Substitutions in a helical minibinder modelled against ribosomal protein bL9

The target was bL9 from Chlamydiales, a protein of the large ribosomal subunit. The site considered was a helical stretch in which leucines and alanines lie among charged and polar side chains.

Target sequence: MKQQLLLLEDVDGLGRSGDIVTARPGYVRNYLLPKSKAVIAGAGTLRLQAKLQEQRLLKAAADREESERLASELRDIVLEFQVRVDPDNNMYGSVTIADIIEAAAQKNIILTRKNFPHSHYAIKNLGKKTIPLRLKEEVTATLIVEVTSDSASLVESSTEQ

Starting binder sequence: QSERRERRRRLRRVRAALIRLLARFLRKFEQALREAQAEEARREAREDIEEIRAKIAALEEANRADQ

Backbone model:
């Protein structure tokens, strides 16, 4: 027999805080209730549900505002990387997502791998690249990365003026 | 100027979303009141109805002030 439950927090594969869900009796008895992730739904929990859903809506609005601000801030910056190249201007390695996250952190911009649509992205060529980002609340943004050679000390770059 | 107007519009949208959410729960609490026979449950539903109505009124007043 499945019971209706009010989720007190987000539960992967089941729902978000404030949702009314059903689950198998064993899962309810051995995980959801003992771990305080849900309560049995009924008229006595309506006030709690309203509070949880209000908090969720306000958090989403705040997260969207933060994402819009971050997207605007990202339009104003360029992350610069100097890399080693061979005589044919081929990079010995690549600029990875981890490298980009670290560079953004040095400009006080906190990014995580969740912000990158592709989990295994690497820049393998010199030049300017525009990287799409996925921010909270369906906000998209772009990040500009410029990769240049660090061999300018051996041969003056044509752009060194 | 333009940025302040856009922030006000976003805030009005958030308040409108809150009003819609609270209105859904107001209807649920009103239904609970009609169905409750226990004096305790009836009292609690009336308190919740009054609280939500006050929140909606405050949000509606804020939106009128921002027009």
């Amino acid at each position: 027999m499945k019971q209706q439950l009010l989720l007190l927090e987000d539960v992967d594969g089941l729902g978000r805080s404030g949702d009314i869900v059903t689950a198998r009796p064993g899962y309810v008895r051995n995980y959801l209730l003992p771990k305080s992730k849900a309560v049995i739904a009924g008229a006595g929990t309506l006030r709690l549900q309203a509070k949880l859903q209000e908090q969720r809506l306000l958090k989403a609005a705040a997260d969207r505002e933060e994402s819009e601000r971050l997207a605007s801030e990202l339009r104003d910056i360029v992350l610069e990387f100097q890399v080693r190249v061979d005589p044919d201007n081929n990079m010995y390695g690549s600029v990875t997502i981890a490298d980009i996250i670290e560079a953004a952190a040095q400009k006080n911009i906190i990014l995580t791998r969740k912000n990158f649509p592709h989990s295994h992205y690497a820049i393998k060529n010199l030049g300017k690249k525009t990287i799409p980002l996925r921010l909270k609340e369906e906000v998209t943004a772009t990040l500009i990365v410029e990769v240049t050679s660090d061999s300018a000390s051996l041969v003056e770059s044509s752009t060194e003026q | 100027q333009s940025e302040r107007r856009e922030r006000r519009r976003r805030l009005r949208r958030v308040r409108a979303a809150l009003i819609r959410l609270l209105a859904r729960f107001l209807r649920k609490f009103e239904q609970a009141l009609r169905e409750a026979q226990a004096e305790e449950a009836r009292r609690e539903a009336r308190e919740d109805i009054e609280e939500i109505r006050a929140k909606i009124a405050a949000l509606e007043e804020a939106n009128r002030a921002d027009q």

All structures and outcomes described here were predicted by computation, and none was measured. The 67-residue starting binder, which had no reliably modelled position on the target, served as the first working design. Each variant was built on the working design and replaced it only if predicted to bind better. Substitutions always refer to the binder.

In the variant combining Leu22 to Met and Phe29 to Met, both in the first helix, the predicted interaction was about unchanged. This variant did adopt a defined pose, with Met22 against target Glu54 and Met29 against target Leu46 and Arg47. Flexible, nonpolar methionine can fit along leucine and the carbon stems of charged residues, but these contacts brought no clear gain, and the starting design was retained.

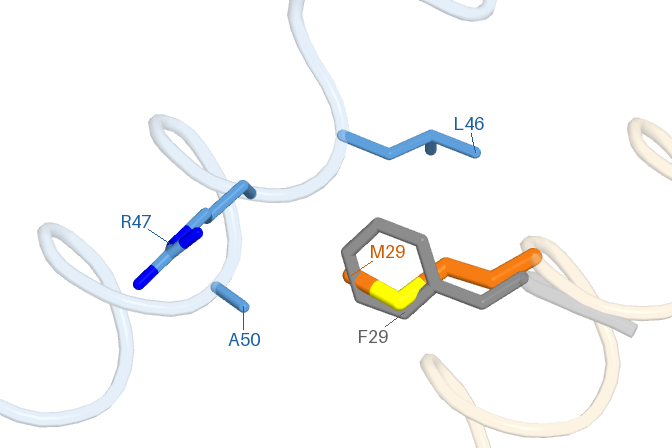
Phe29 to Met near target Leu46, Arg47 and Ala50, with the old side chain gray, the new one orange and target residues blue. Here and below, any dashes link polar atoms that lie close in one sampled model; a bond that most other predictions lack is treated as absent in the text.

Engineered into the first helix, Arg24 to Ser and Phe25 to Asp loosened predicted binding. Neither the old nor the new residues could be placed on the target with confidence. The pair removed a positive charge and exchanged an aromatic ring for a carboxylate, which is costly to bury.

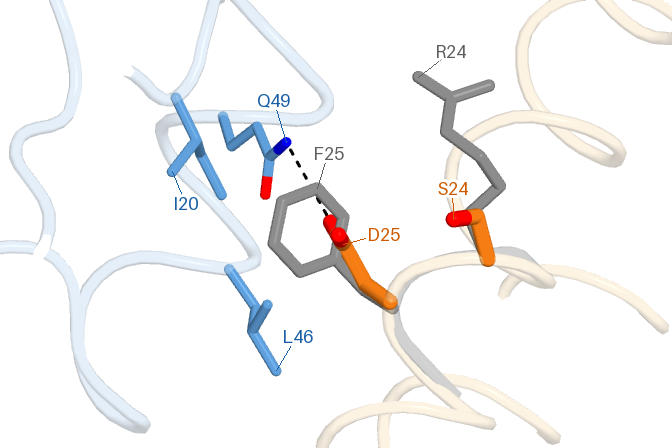
Phe25 to Asp and Arg24 to Ser with target Ile20, Leu46 and Gln49, the old binder overlaid on the new pose.

When Leu18 to Asn, Leu21 to His and Phe25 to His were compared as a set with the working design, the predicted advantage went to the working design. The pose remained uncertain. These positions lie on successive turns of the first helix, so making all of them polar may have erased a hydrophobic strip.

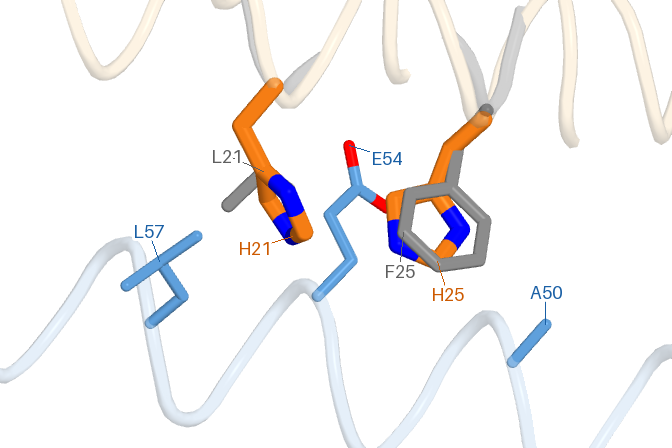
Phe25 to His and Leu21 to His with target Ala50, Glu54 and Leu57, the old binder overlaid on the new pose.

Phe29 to Met, paired with Lys55 to Tyr in the second helix, lowered predicted binding. The contacts seen earlier for Met29 were not reliably reproduced. Tyrosine removed a positive charge, but its effect could not be separated from that of the methionine.

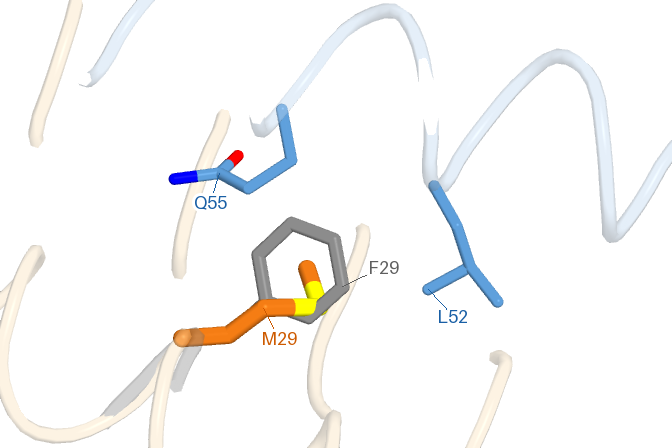
Phe29 to Met with target Leu52 and Gln55, the old binder overlaid on the new pose.

In the variant carrying Leu18 to Lys, Phe29 to Met and Glu51 to Leu, the modelled interaction was weakened. The first helix gained a charge in place of a leucine, while the second underwent the reverse exchange. No dependable contacts were available to explain the loss.

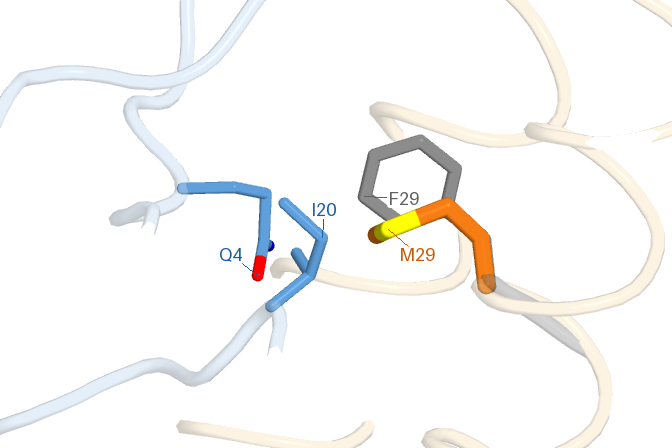
Phe29 to Met with target Gln4 and Ile20, the old binder overlaid on the new pose.

Introduced together, Arg24 to Leu and Lys55 to Tyr loosened predicted binding. Each helix traded a positive charge for a more hydrophobic side chain, and the binder still found no settled position. Both variants containing Tyr55 had thus fared worse, although neither tested it alone.

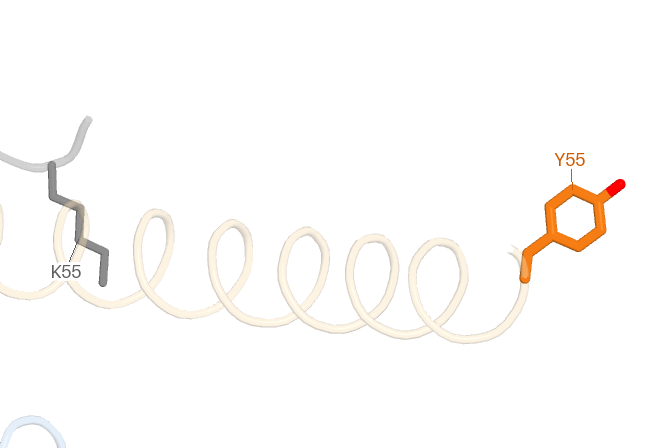
Lys55 to Tyr, the old binder overlaid on the new pose, with no target residue close enough to be drawn.

For Leu21 to Val, Arg24 to Tyr and Phe29 to Val, the computed comparison favored the working design. Contacts were again unresolved. Valine offers less reach than leucine or phenylalanine and suits a helix less well, and either property may have contributed.

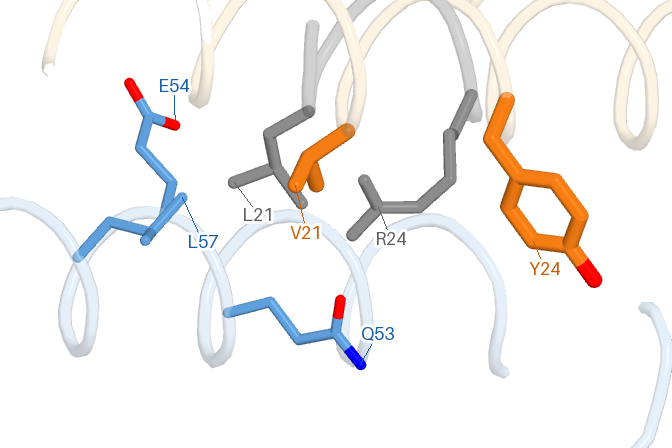
Leu21 to Val and Arg24 to Tyr with target Gln53, Glu54 and Leu57.

The combination of Val14 to Phe, Phe25 to Tyr and Phe29 to Met lowered predicted binding. It added bulk and a hydroxyl group to one face of the first helix while keeping that face largely nonpolar. The pose was too uncertain to show which change mattered.

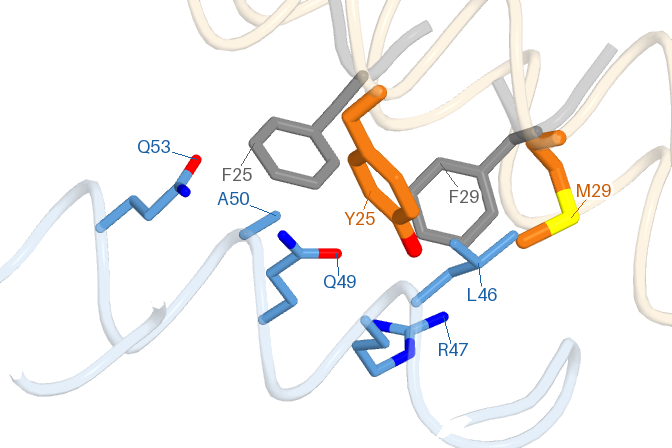
Phe25 to Tyr and Phe29 to Met with target Leu46, Arg47, Gln49, Ala50 and Gln53.

With Arg10 to Ile, Leu18 to Glu and Glu51 to Lys, the predicted interaction was roughly preserved, and the working design was kept. Charges were rearranged on both helices, yet neither design docked convincingly. The tie therefore said little about whether a formed interface would tolerate Glu18.

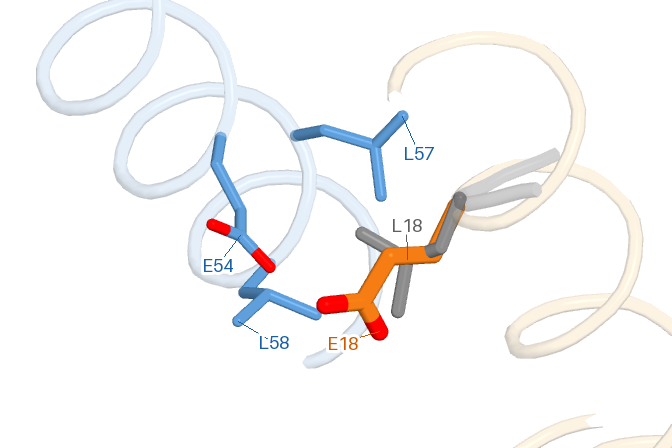
Leu18 to Glu with target Glu54, Leu57 and Leu58.

Placed in the first helix, Leu18 to Met and Phe29 to Leu loosened predicted binding. Both substitutions conserved hydrophobic character while altering shape. With no trustworthy pose before or after, the decline could not be traced to any contact.

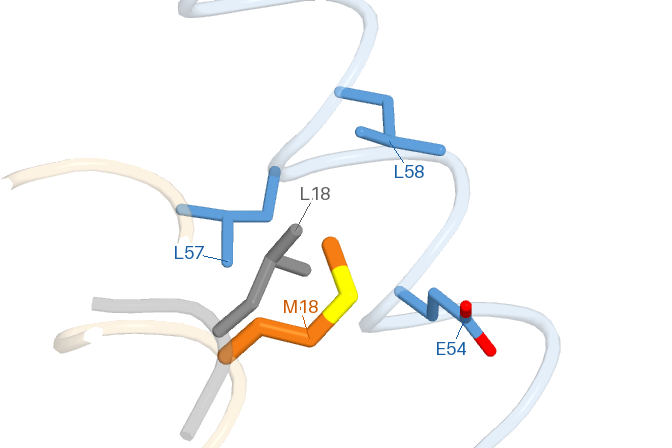
Leu18 to Met with target Glu54, Leu57 and Leu58.

Set against the working design, the variant with Ala17 to Ile, Leu18 to Ala and Leu22 to Val was at a predicted disadvantage. Its placement stayed ambiguous. The substitutions shifted bulk toward position 17 and introduced beta-branched side chains, which may have made the first helix less stable.

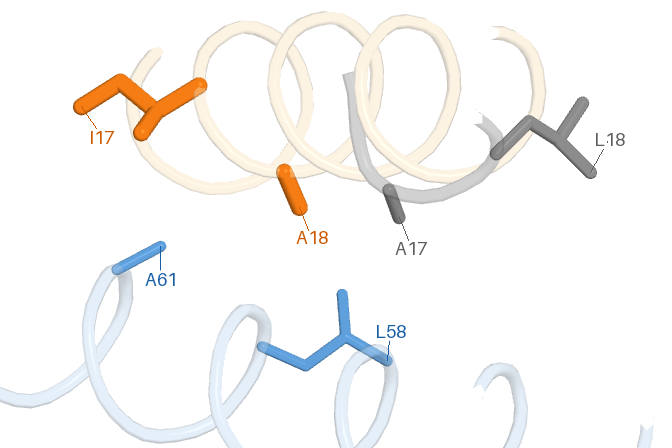
Leu18 to Ala and Ala17 to Ile with target Leu58 and Ala61, the old binder overlaid on the new pose.

Phe25 to Tyr and Phe29 to Tyr kept predicted binding about steady and were not carried forward. Both rings were retained, each gaining a hydroxyl group. The conservative chemistry was consistent with a tie, although no firm contacts emerged.

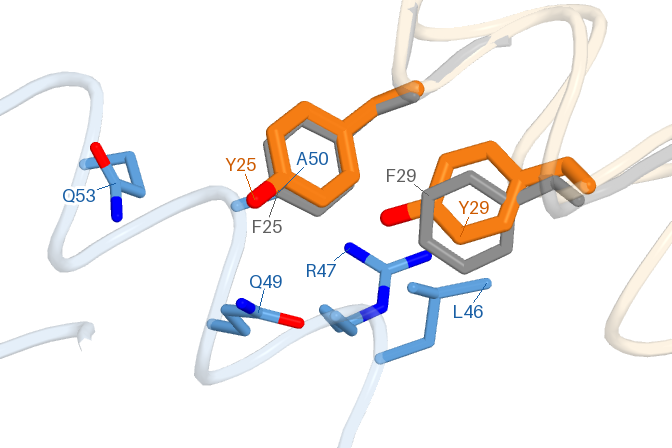
Phe25 to Tyr and Phe29 to Tyr with target Leu46, Arg47, Gln49, Ala50 and Gln53.

In the Leu21 to Val and Phe25 to Glu variant, the computed interaction was weakened. Its pose was unresolved. As with Asp25, an acid in place of the ring accompanied a loss, possibly because less nonpolar surface remained on the first helix.

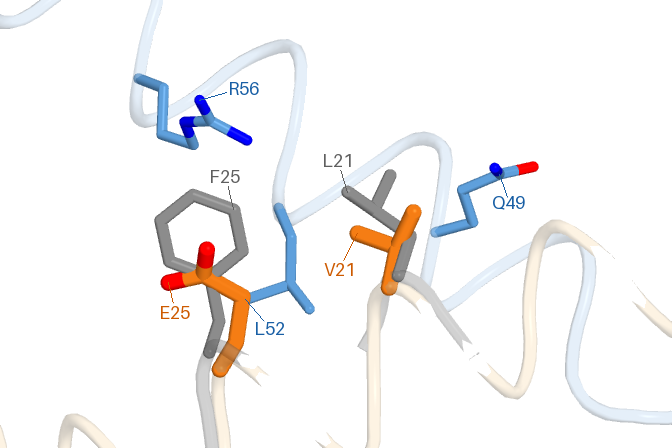
Phe25 to Glu and Leu21 to Val with target Gln49, Leu52 and Arg56, the old binder overlaid on the new pose.

Built into the working design, Leu22 to His, Phe25 to Leu and Asp48 to Glu loosened predicted binding. The first helix became more polar at position 22 and lost the ring at 25, while an acid on the second helix was lengthened. No reliable pose distinguished their effects.

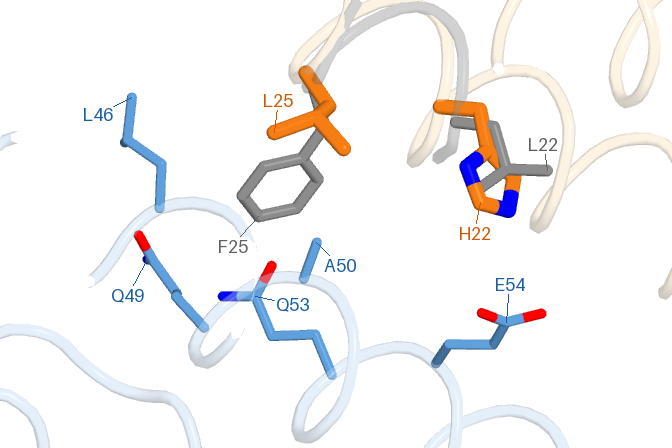
Phe25 to Leu and Leu22 to His with target Leu46, Gln49, Ala50, Gln53 and Glu54.

For Phe25 to Met with Lys55 to Asn, the predicted advantage lay with the working design. Contacts could not be assigned. Methionine lacks the flat face of phenylalanine, and asparagine lacks both the charge and the helix preference of lysine, so either could have been responsible.

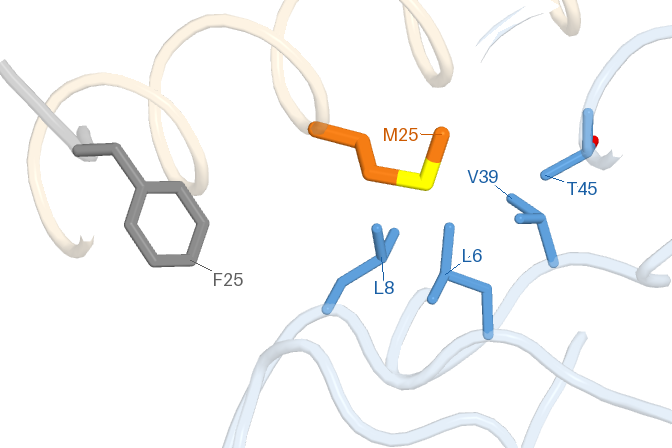
Phe25 to Met with target Leu6, Leu8, Val39 and Thr45, the old binder overlaid on the new pose.

Together, Leu22 to Arg, Phe25 to Leu and Glu51 to Asp lowered predicted binding. The binder again lacked a well-defined position. Leucine at 25 had now accompanied a loss in different combinations, hinting that hydrophobicity alone did not replace the ring.

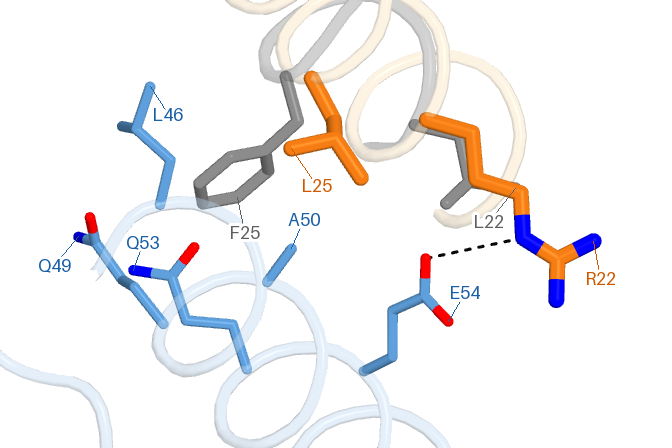
Phe25 to Leu and Leu22 to Arg with target Leu46, Gln49, Ala50, Gln53 and Glu54.

In the variant with Gln1 to Pro at the N terminus, Glu35 to Gln in the first helix and Gln37 to Ser in the following loop, the predicted interaction was greatly strengthened. This became the working design. The binder now had a defined pose, yet none of the new residues made a persistent target contact. The gain was presumably indirect, perhaps arising from the altered charge or from conformational preferences at the helix ends, and could not be credited to any single substitution.

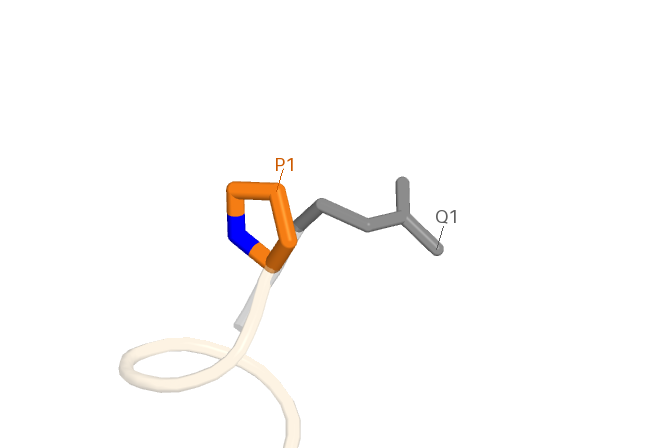
Gln1 to Pro, with no target residue close enough to be drawn.

Engineered into this working design, Arg4 to Ala and Leu22 to His, both in the first helix, tightened predicted binding and were carried forward. Position 4 had no lasting target contact before or after. Leu22 had only grazed target Glu54, whereas His22 rested against it, and a polar ring plausibly suited that acidic neighbor better. Binder Arg10 also gained packing against target Arg64 and Glu68, although this brought it near the like charge of Arg64. His22 had earlier appeared in a weaker variant with different companions and was never isolated, so the credit belonged to the pair.

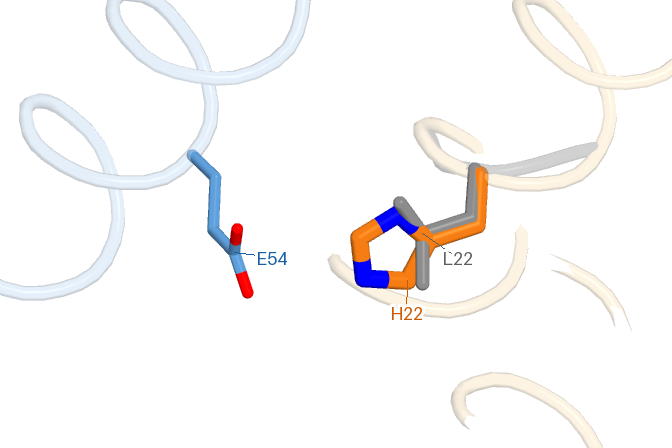
Leu22 to His with target Glu54.

For Arg5 to Glu in the first helix and Ile52 to Ala in the second, the predicted comparison favored the working design. Neither position contacted the target steadily in either design. Binder His22 gained a hydrogen bond to target Glu54, but binder Leu21 lost its packing on Glu54 and binder Phe25 lost its packing on target Leu46. Shortening Ile52 may have disturbed support between the helices, or the charge reversal may have shifted the pose. The new hydrogen bond apparently did not compensate.

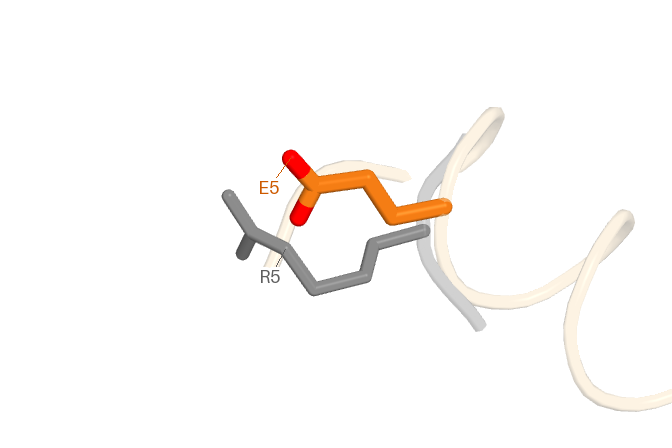
Arg5 to Glu, with no target residue close enough to be drawn.

The best design overall carried Gln1 to Pro, Arg4 to Ala, Leu22 to His, Glu35 to Gln and Gln37 to Ser. It was predicted to bind far better than the starting design, and its interface was modelled with confidence.

Final binder sequence: PSEARERRRRLRRVRAALIRLHARFLRKFEQALRQASAEEARREAREDIEEIRAKIAALEEANRADQ

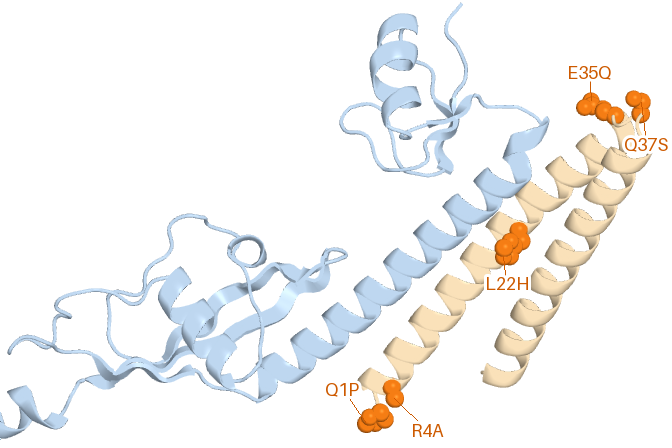
The final complex, with the target pale blue, the binder pale orange and side chains differing from the start as orange spheres.

The predictions favored a largely nonpolar face on the binder's first helix, laid along the helical site. Small residues sat at one end, with binder Val14 on target Ala61 and binder Ala17 on target Leu57. Binder Leu18 covered target Leu57 and Leu58, and binder Leu21 lay against target Gln53 and Glu54, with the polar ring of binder His22 also on Glu54. Aromatic residues occupied the other end, where binder Phe25 spanned target Leu46, Gln49, Ala50 and Gln53, and binder Phe29 met target Leu46 and Arg47. Binder Lys28 added packing on Leu46.

Complementary charges bordered this face. The modelled salt bridges joined binder Glu3 to target Arg75, binder Arg10 to target Glu65, binder Asp48 to target Arg47, and binder Lys55 to target Glu54.

On this evidence, the predictions favored keeping those charges, the leucines at binder positions 18 and 21, and aromatic rings at 25 and 29. They argued against acidic or aliphatic replacements for Phe25, shrinking Leu21 and removing the charge of Lys55, though only tentatively, because those changes came in combinations and without a settled pose. Positions away from the interface also needed care, since changes there accompanied both the largest predicted gain and a loss of packing on the target.